Client: My target is a RES family NAD+ phosphorylase from Planctomycetota. The site combines strands, loops and a few helical residues, and the binder is an antibody Fv.

Target sequence: MLTPQAFSGTTYRSCTPSYATETDLVTGEGSKLHGARWNPKGIDVVYAADSPETAMAESLAHYRYFSIPVQSAMPRVFVAIALKLKCVVDLRESKVRQRLHVSNDTMITIDWRNEVKAGVLPVTQAIGQAAFAAGVEGIIVPSAAQSDGFNMLVFPASLKKGSKIQVLNADSLGSP

Starting design: VH: EVQLVESGGGLVQPKGSLKLSCAASGFTFKYYQMNWVRQAPGKGLEWVARIKTKSSSYVTYYADSVKDRFTISRDDSQSMLYLQMNNLKTEDTAMYYCVREGGFYWGQGTSVTVSS VL: DIQMTQSPASLSASVGETVTITCRASGNVYLMLAWFQQKQGKSPQLLVYNADWLQDGVPSRFSGSGSGTQYSLKINSLQPEDFGSYYCQHNYNDVSTFGGGTKLEIK

Where does the antibody sit?

Consultant: All the structures and binding outcomes here are computed predictions, not measurements. Numbering is sequential along each chain, with antibody residues marked heavy or light. The heavy chain meets a polar patch around target Asp50, Glu53 and Asp148, and also reaches target Arg92. The light chain covers target Leu168 and the neighboring strands, with light Trp53 lying against target Ala82, Leu83, Lys84, Lys164 and Gln166.

Client: The first round is light Asp94→Asn, in CDR-L3. How does it fare?

Consultant: It scores below the starting design, which stays. Neither side chain keeps a steady contact with the target, so the contacts don't explain the cost of removing this negative charge.

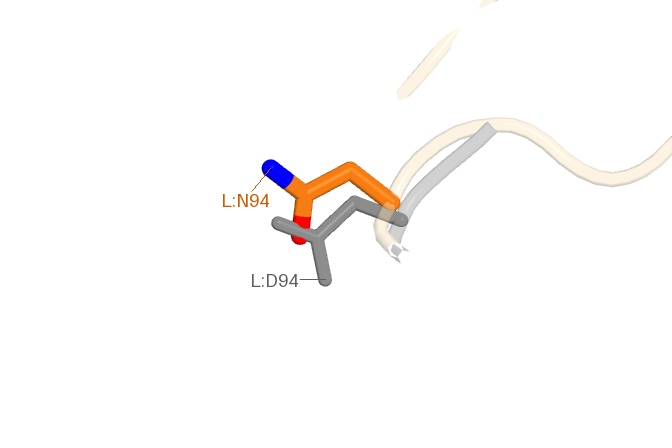
Light Asp94→Asn, with the old side chain gray and the new one orange; target residues, blue in close-ups, are too distant to appear here. Here and below, any dashes link polar atoms that lie close in one sampled model; the text goes by what most predictions agree on, which may be fewer bonds.

Client: What about light Asp56→Glu, in CDR-L2?

Consultant: That swap is predicted to be damaging and is dropped. Both acids form a salt bridge with target Lys84. Glutamate is one methylene longer, so it may add flexibility where aspartate already has enough reach.

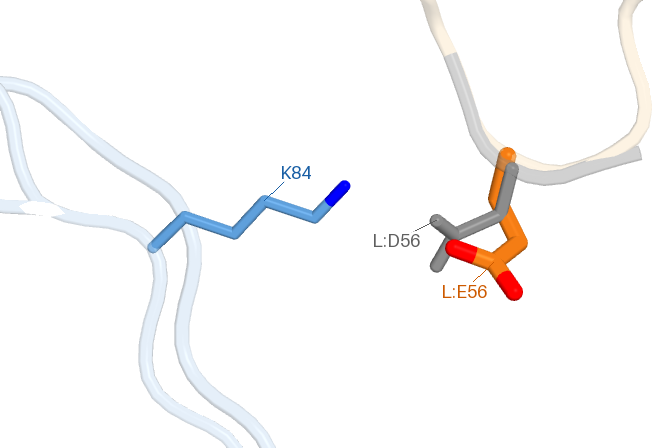
Light Asp56→Glu beside target Lys84.

Client: And heavy Ser55→Tyr, in CDR-H2?

Consultant: It scores far below the start. Serine hydrogen-bonds to target Asp50 and has a backbone hydrogen bond with target Gln146. The tyrosine variant cannot be placed reliably on the target, probably because the ring is too bulky for this polar niche. Serine stays.

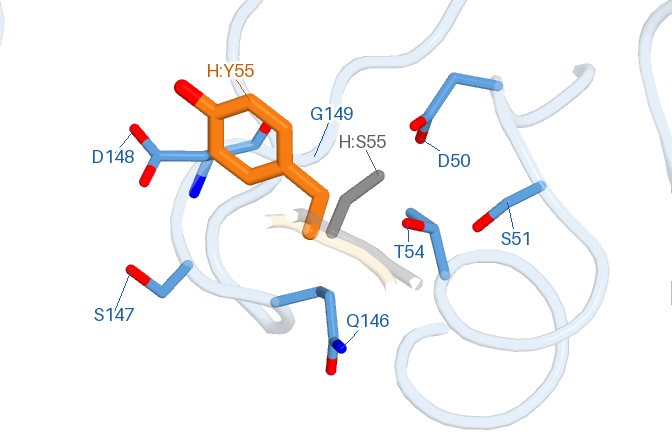
Heavy Ser55→Tyr laid onto the earlier design's pose, near target Asp50, Gln146 and Asp148.

Client: How does light Asn93→Lys do, in CDR-L3?

Consultant: It is predicted to be advantageous, giving a new best design so far. Neither residue touches the target consistently. The added positive charge could act at a distance, or the loop could settle differently, but the contacts offer no explanation.

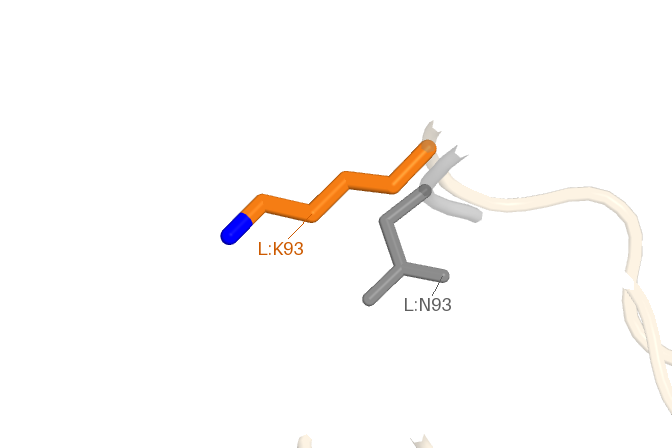
Light Asn93→Lys, with no target residue near enough to draw.

Client: With light Lys93 carried forward, what does light Leu31→Gly do?

Consultant: It is predicted to be severely damaging, so leucine stays. This CDR-L1 leucine rests against target Leu168, whereas the glycine variant has no dependable binding position. Removing the side chain likely sacrifices hydrophobic packing and may also loosen the loop.

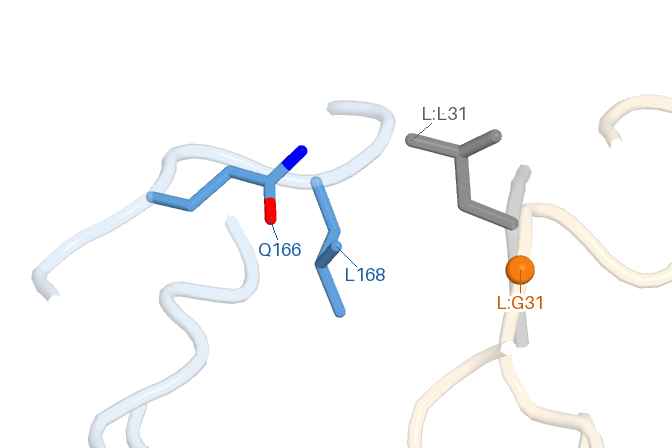
Light Leu31→Gly with target Gln166 and Leu168.

Client: What about its neighbor, light Tyr30→Asp?

Consultant: This scores above the best design so far and is kept. Tyrosine lies against target Asn169, Asp171 and Ser172. Aspartate still meets target Asn169 and adds a hydrogen bond to target Ser172, while light Asn28 switches its hydrogen bond from target Asp171 to that same serine. A short hydrogen-bond acceptor seems to suit this polar edge better than a broad ring.

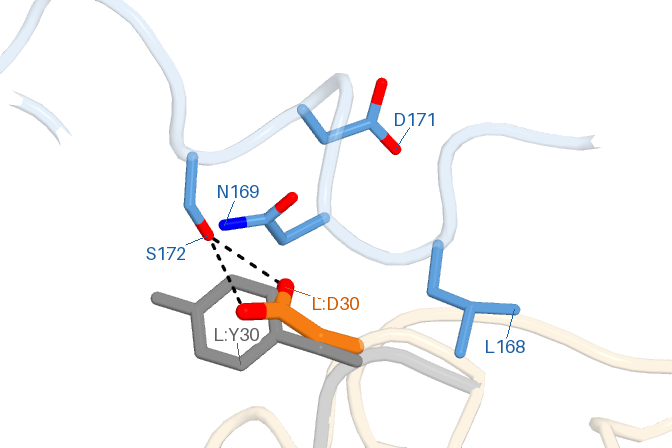
Light Tyr30→Asp with target Leu168, Asn169, Asp171 and Ser172.

Client: The next round is light Tyr49→Leu, in the framework. What happens?

Consultant: It falls far below the best design so far and is discarded. The tyrosine, hydrogen-bonded to target Ser8 at the start, by now only grazes target Ser8 and Lys84. Leucine makes no lasting contact, and the bond from light Asn28 to target Ser172 disappears. So large a cost for so faint a contact suggests that tyrosine supports the surrounding loops.

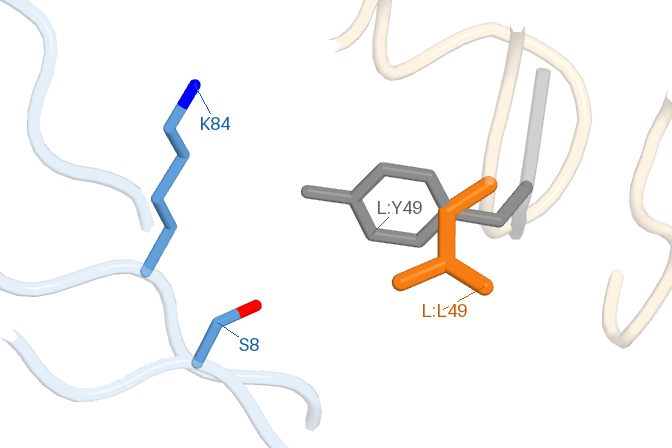
Light Tyr49→Leu near target Ser8 and Lys84.

Client: And heavy Lys54→Asp, in CDR-H2?

Consultant: The swap is predicted to be highly damaging. Lysine lies against target Asp148 and forms a salt bridge with it; with aspartate, the arrangement of the complex becomes uncertain. Reversing the charge presumably turns attraction into repulsion, and lysine is retained.

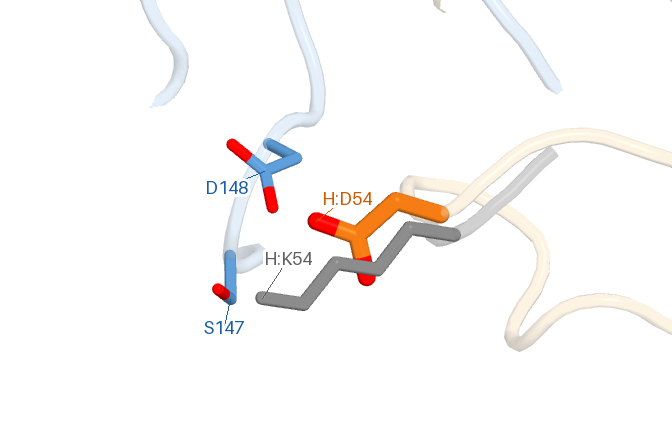
Heavy Lys54→Asp laid onto the earlier design's pose, beside target Ser147 and Asp148.

Client: How about light Met32→Ile, in CDR-L1?

Consultant: It scores below the best design so far, so methionine remains. Both side chains touch target Leu168, leaving no obvious contact to blame. Perhaps flexible, unbranched methionine fits around that leucine better than isoleucine, which branches close to the backbone.

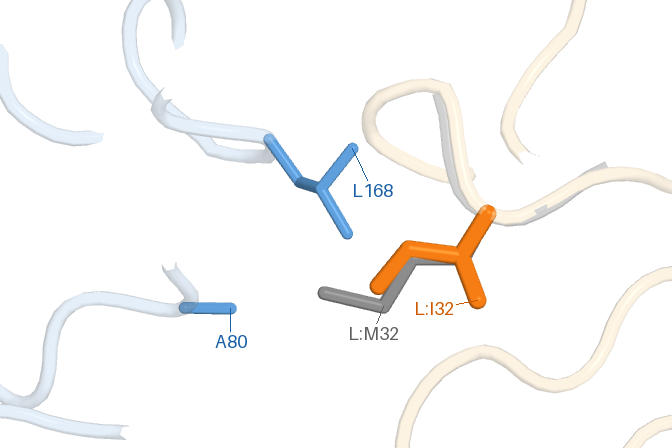
Light Met32→Ile with target Ala80 and Leu168.

Client: What comes of heavy Ser55→Gly?

Consultant: It is predicted to be very damaging and is left behind. Glycine lacks a hydroxyl to offer target Asp50, and its flexibility may unsettle the backbone bond with target Gln146, though the variant's placement is too uncertain to tell. Together with the tyrosine result, this suggests the position needs both small size and a hydrogen-bonding side chain.

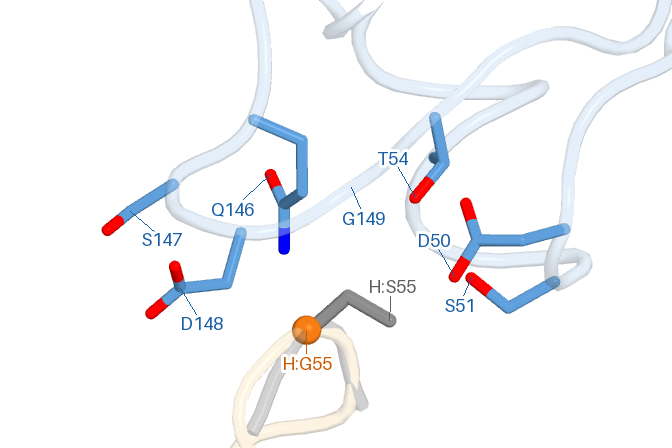
Heavy Ser55→Gly laid onto the earlier design's pose, near target Asp50, Gln146 and Asp148.

Client: And heavy Phe104→Gln, in CDR-H3?

Consultant: That scores above the best design so far and is carried forward. Phenylalanine only brushes target Ser8, and glutamine has no persistent target contact. No new interaction accounts for the gain, although a polar residue might favor a more suitable loop shape.

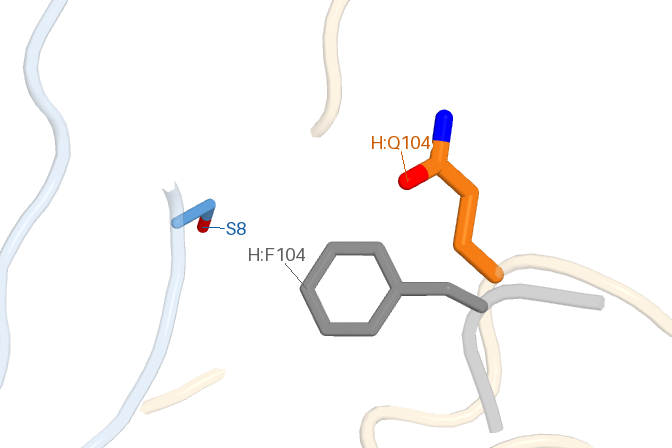
Heavy Phe104→Gln near target Ser8.

Client: What does light Tyr49→Pro do?

Consultant: It scores far below the best design so far and is dropped. Tyrosine skims target Ser8 and Lys84, while the proline variant yields no trustworthy complex. Proline removes the aromatic ring and constrains the backbone, which could distort the framework leading into CDR-L2.

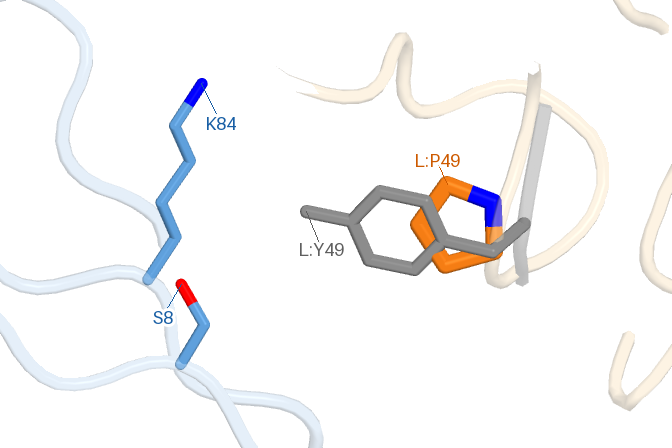
Light Tyr49→Pro with target Ser8 and Lys84.

Client: And light Tyr49→His?

Consultant: It too is predicted to be strongly damaging, so tyrosine stays. Whether histidine keeps the faint contact with target Ser8 and Lys84 is unclear, since the variant's position is unresolved. With leucine, proline and a smaller aromatic ring all faring badly, tyrosine's particular size and shape may matter within the antibody itself.

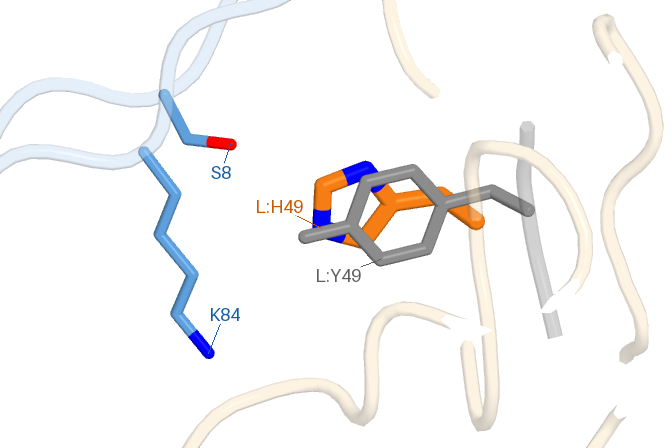
Light Tyr49→His beside target Ser8 and Lys84.

Client: How does light Asn50→Trp fare, in CDR-L2?

Consultant: It lands far below the best design so far and is rejected. Asparagine sits against target Leu168. Tryptophan keeps that contact, spreads onto target Gly9, Thr10 and Ala82, and hydrogen-bonds to the threonine. However, light Leu31 leaves target Leu168, light Asn28 loses its bond to target Ser172, and light Asp30 comes close to the like-charged target Asp171. The large ring appears to gain its own contacts by displacing CDR-L1.

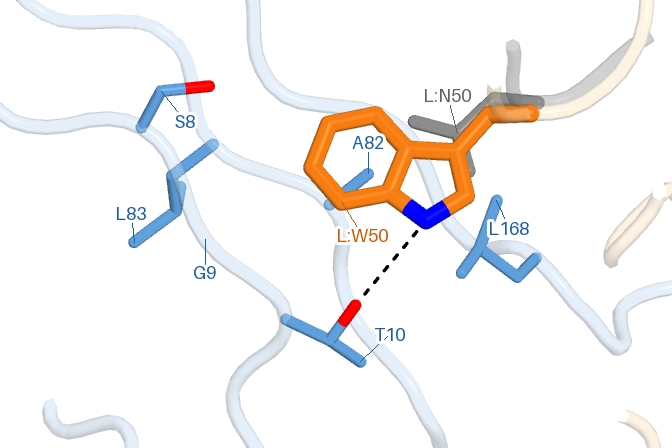
Light Asn50→Trp with target Gly9, Thr10, Ala82 and Leu168.

Client: What about heavy Gln33→Glu, in CDR-H1?

Consultant: This swap is predicted to be severely damaging and is not kept. Glutamine has no regular contact with the target, yet the glutamate variant cannot be positioned with confidence. The contacts don't explain it; a charge may be poorly accommodated among the antibody's own loops.

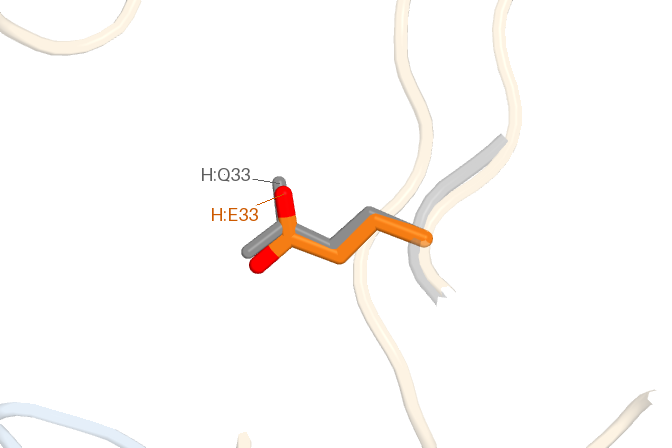
Heavy Gln33→Glu laid onto the earlier design's pose, with no target residue close enough to show.

Client: And heavy Tyr31→Glu, in the same loop?

Consultant: It scores below the best design so far, so tyrosine remains. The ring rests on target Arg92. Glutamate makes a salt bridge with that arginine but also sits near target Asp90. Repulsion between the acids, together with the lost ring packing, plausibly outweighs the new attraction.

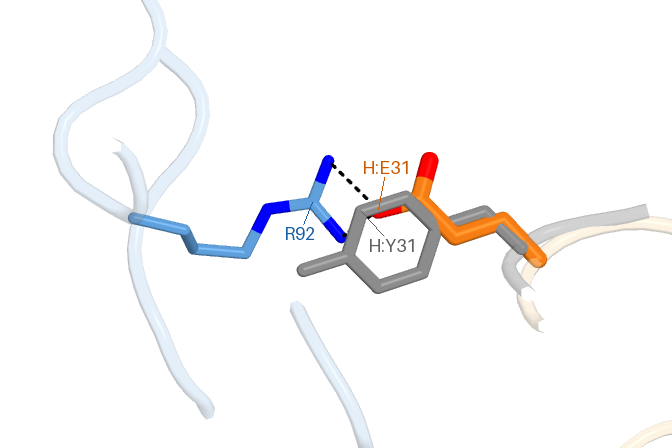
Heavy Tyr31→Glu beside target Arg92.

Client: Which design comes out best overall?

Consultant: The one carrying light Asn93→Lys / light Tyr30→Asp / heavy Phe104→Gln. It scores far above the start, and its interface is predicted with confidence.

Its sequence is: VH: EVQLVESGGGLVQPKGSLKLSCAASGFTFKYYQMNWVRQAPGKGLEWVARIKTKSSSYVTYYADSVKDRFTISRDDSQSMLYLQMNNLKTEDTAMYYCVREGGQYWGQGTSVTVSS VL: DIQMTQSPASLSASVGETVTITCRASGNVDLMLAWFQQKQGKSPQLLVYNADWLQDGVPSRFSGSGSGTQYSLKINSLQPEDFGSYYCQHNYKDVSTFGGGTKLEIK

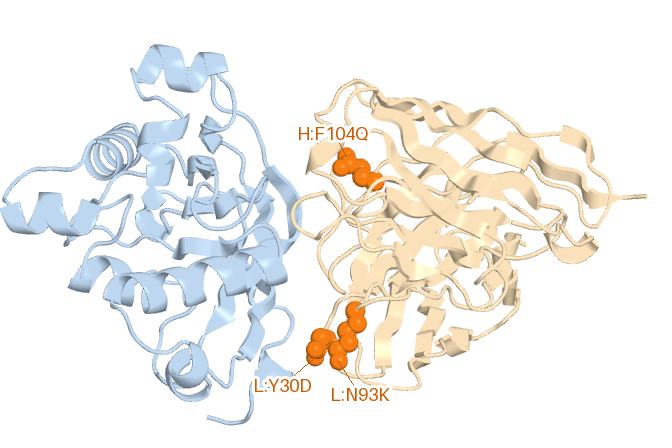
The whole final complex, with the target pale blue, the binder pale orange and the side chains that differ from the start as orange spheres.

Client: So what does this target want from a binder?

Consultant: On the heavy chain, the predictions favor a positive Lys54 facing target Asp148, a small, hydrogen-bonding Ser55 at target Asp50 and Gln146, and an aromatic Tyr31 on target Arg92. Heavy Ser56 also bonds to target Glu53, though no swap tests it.

On the light chain, they favor hydrophobic Leu31, flexible Met32 and compact Asn50 gathered around target Leu168. Short acids suit the edges, with light Asp30 bonding to target Ser172 and light Asp56 pairing with target Lys84. Light Trp53 covers the strands and bonds to target Gln166, but is likewise untested. Where direct contact is faint or absent, the predictions prefer light Tyr49, light Lys93, heavy Gln33 and heavy Gln104.

They disfavor bulky rings at heavy 55 and light 50, glycine at heavy 55 and light 31, and acids at heavy 31, 33 and 54. An added contact is worth judging by its surroundings, since the predictions turn against swaps that gain one while giving up existing packing and bringing like charges together.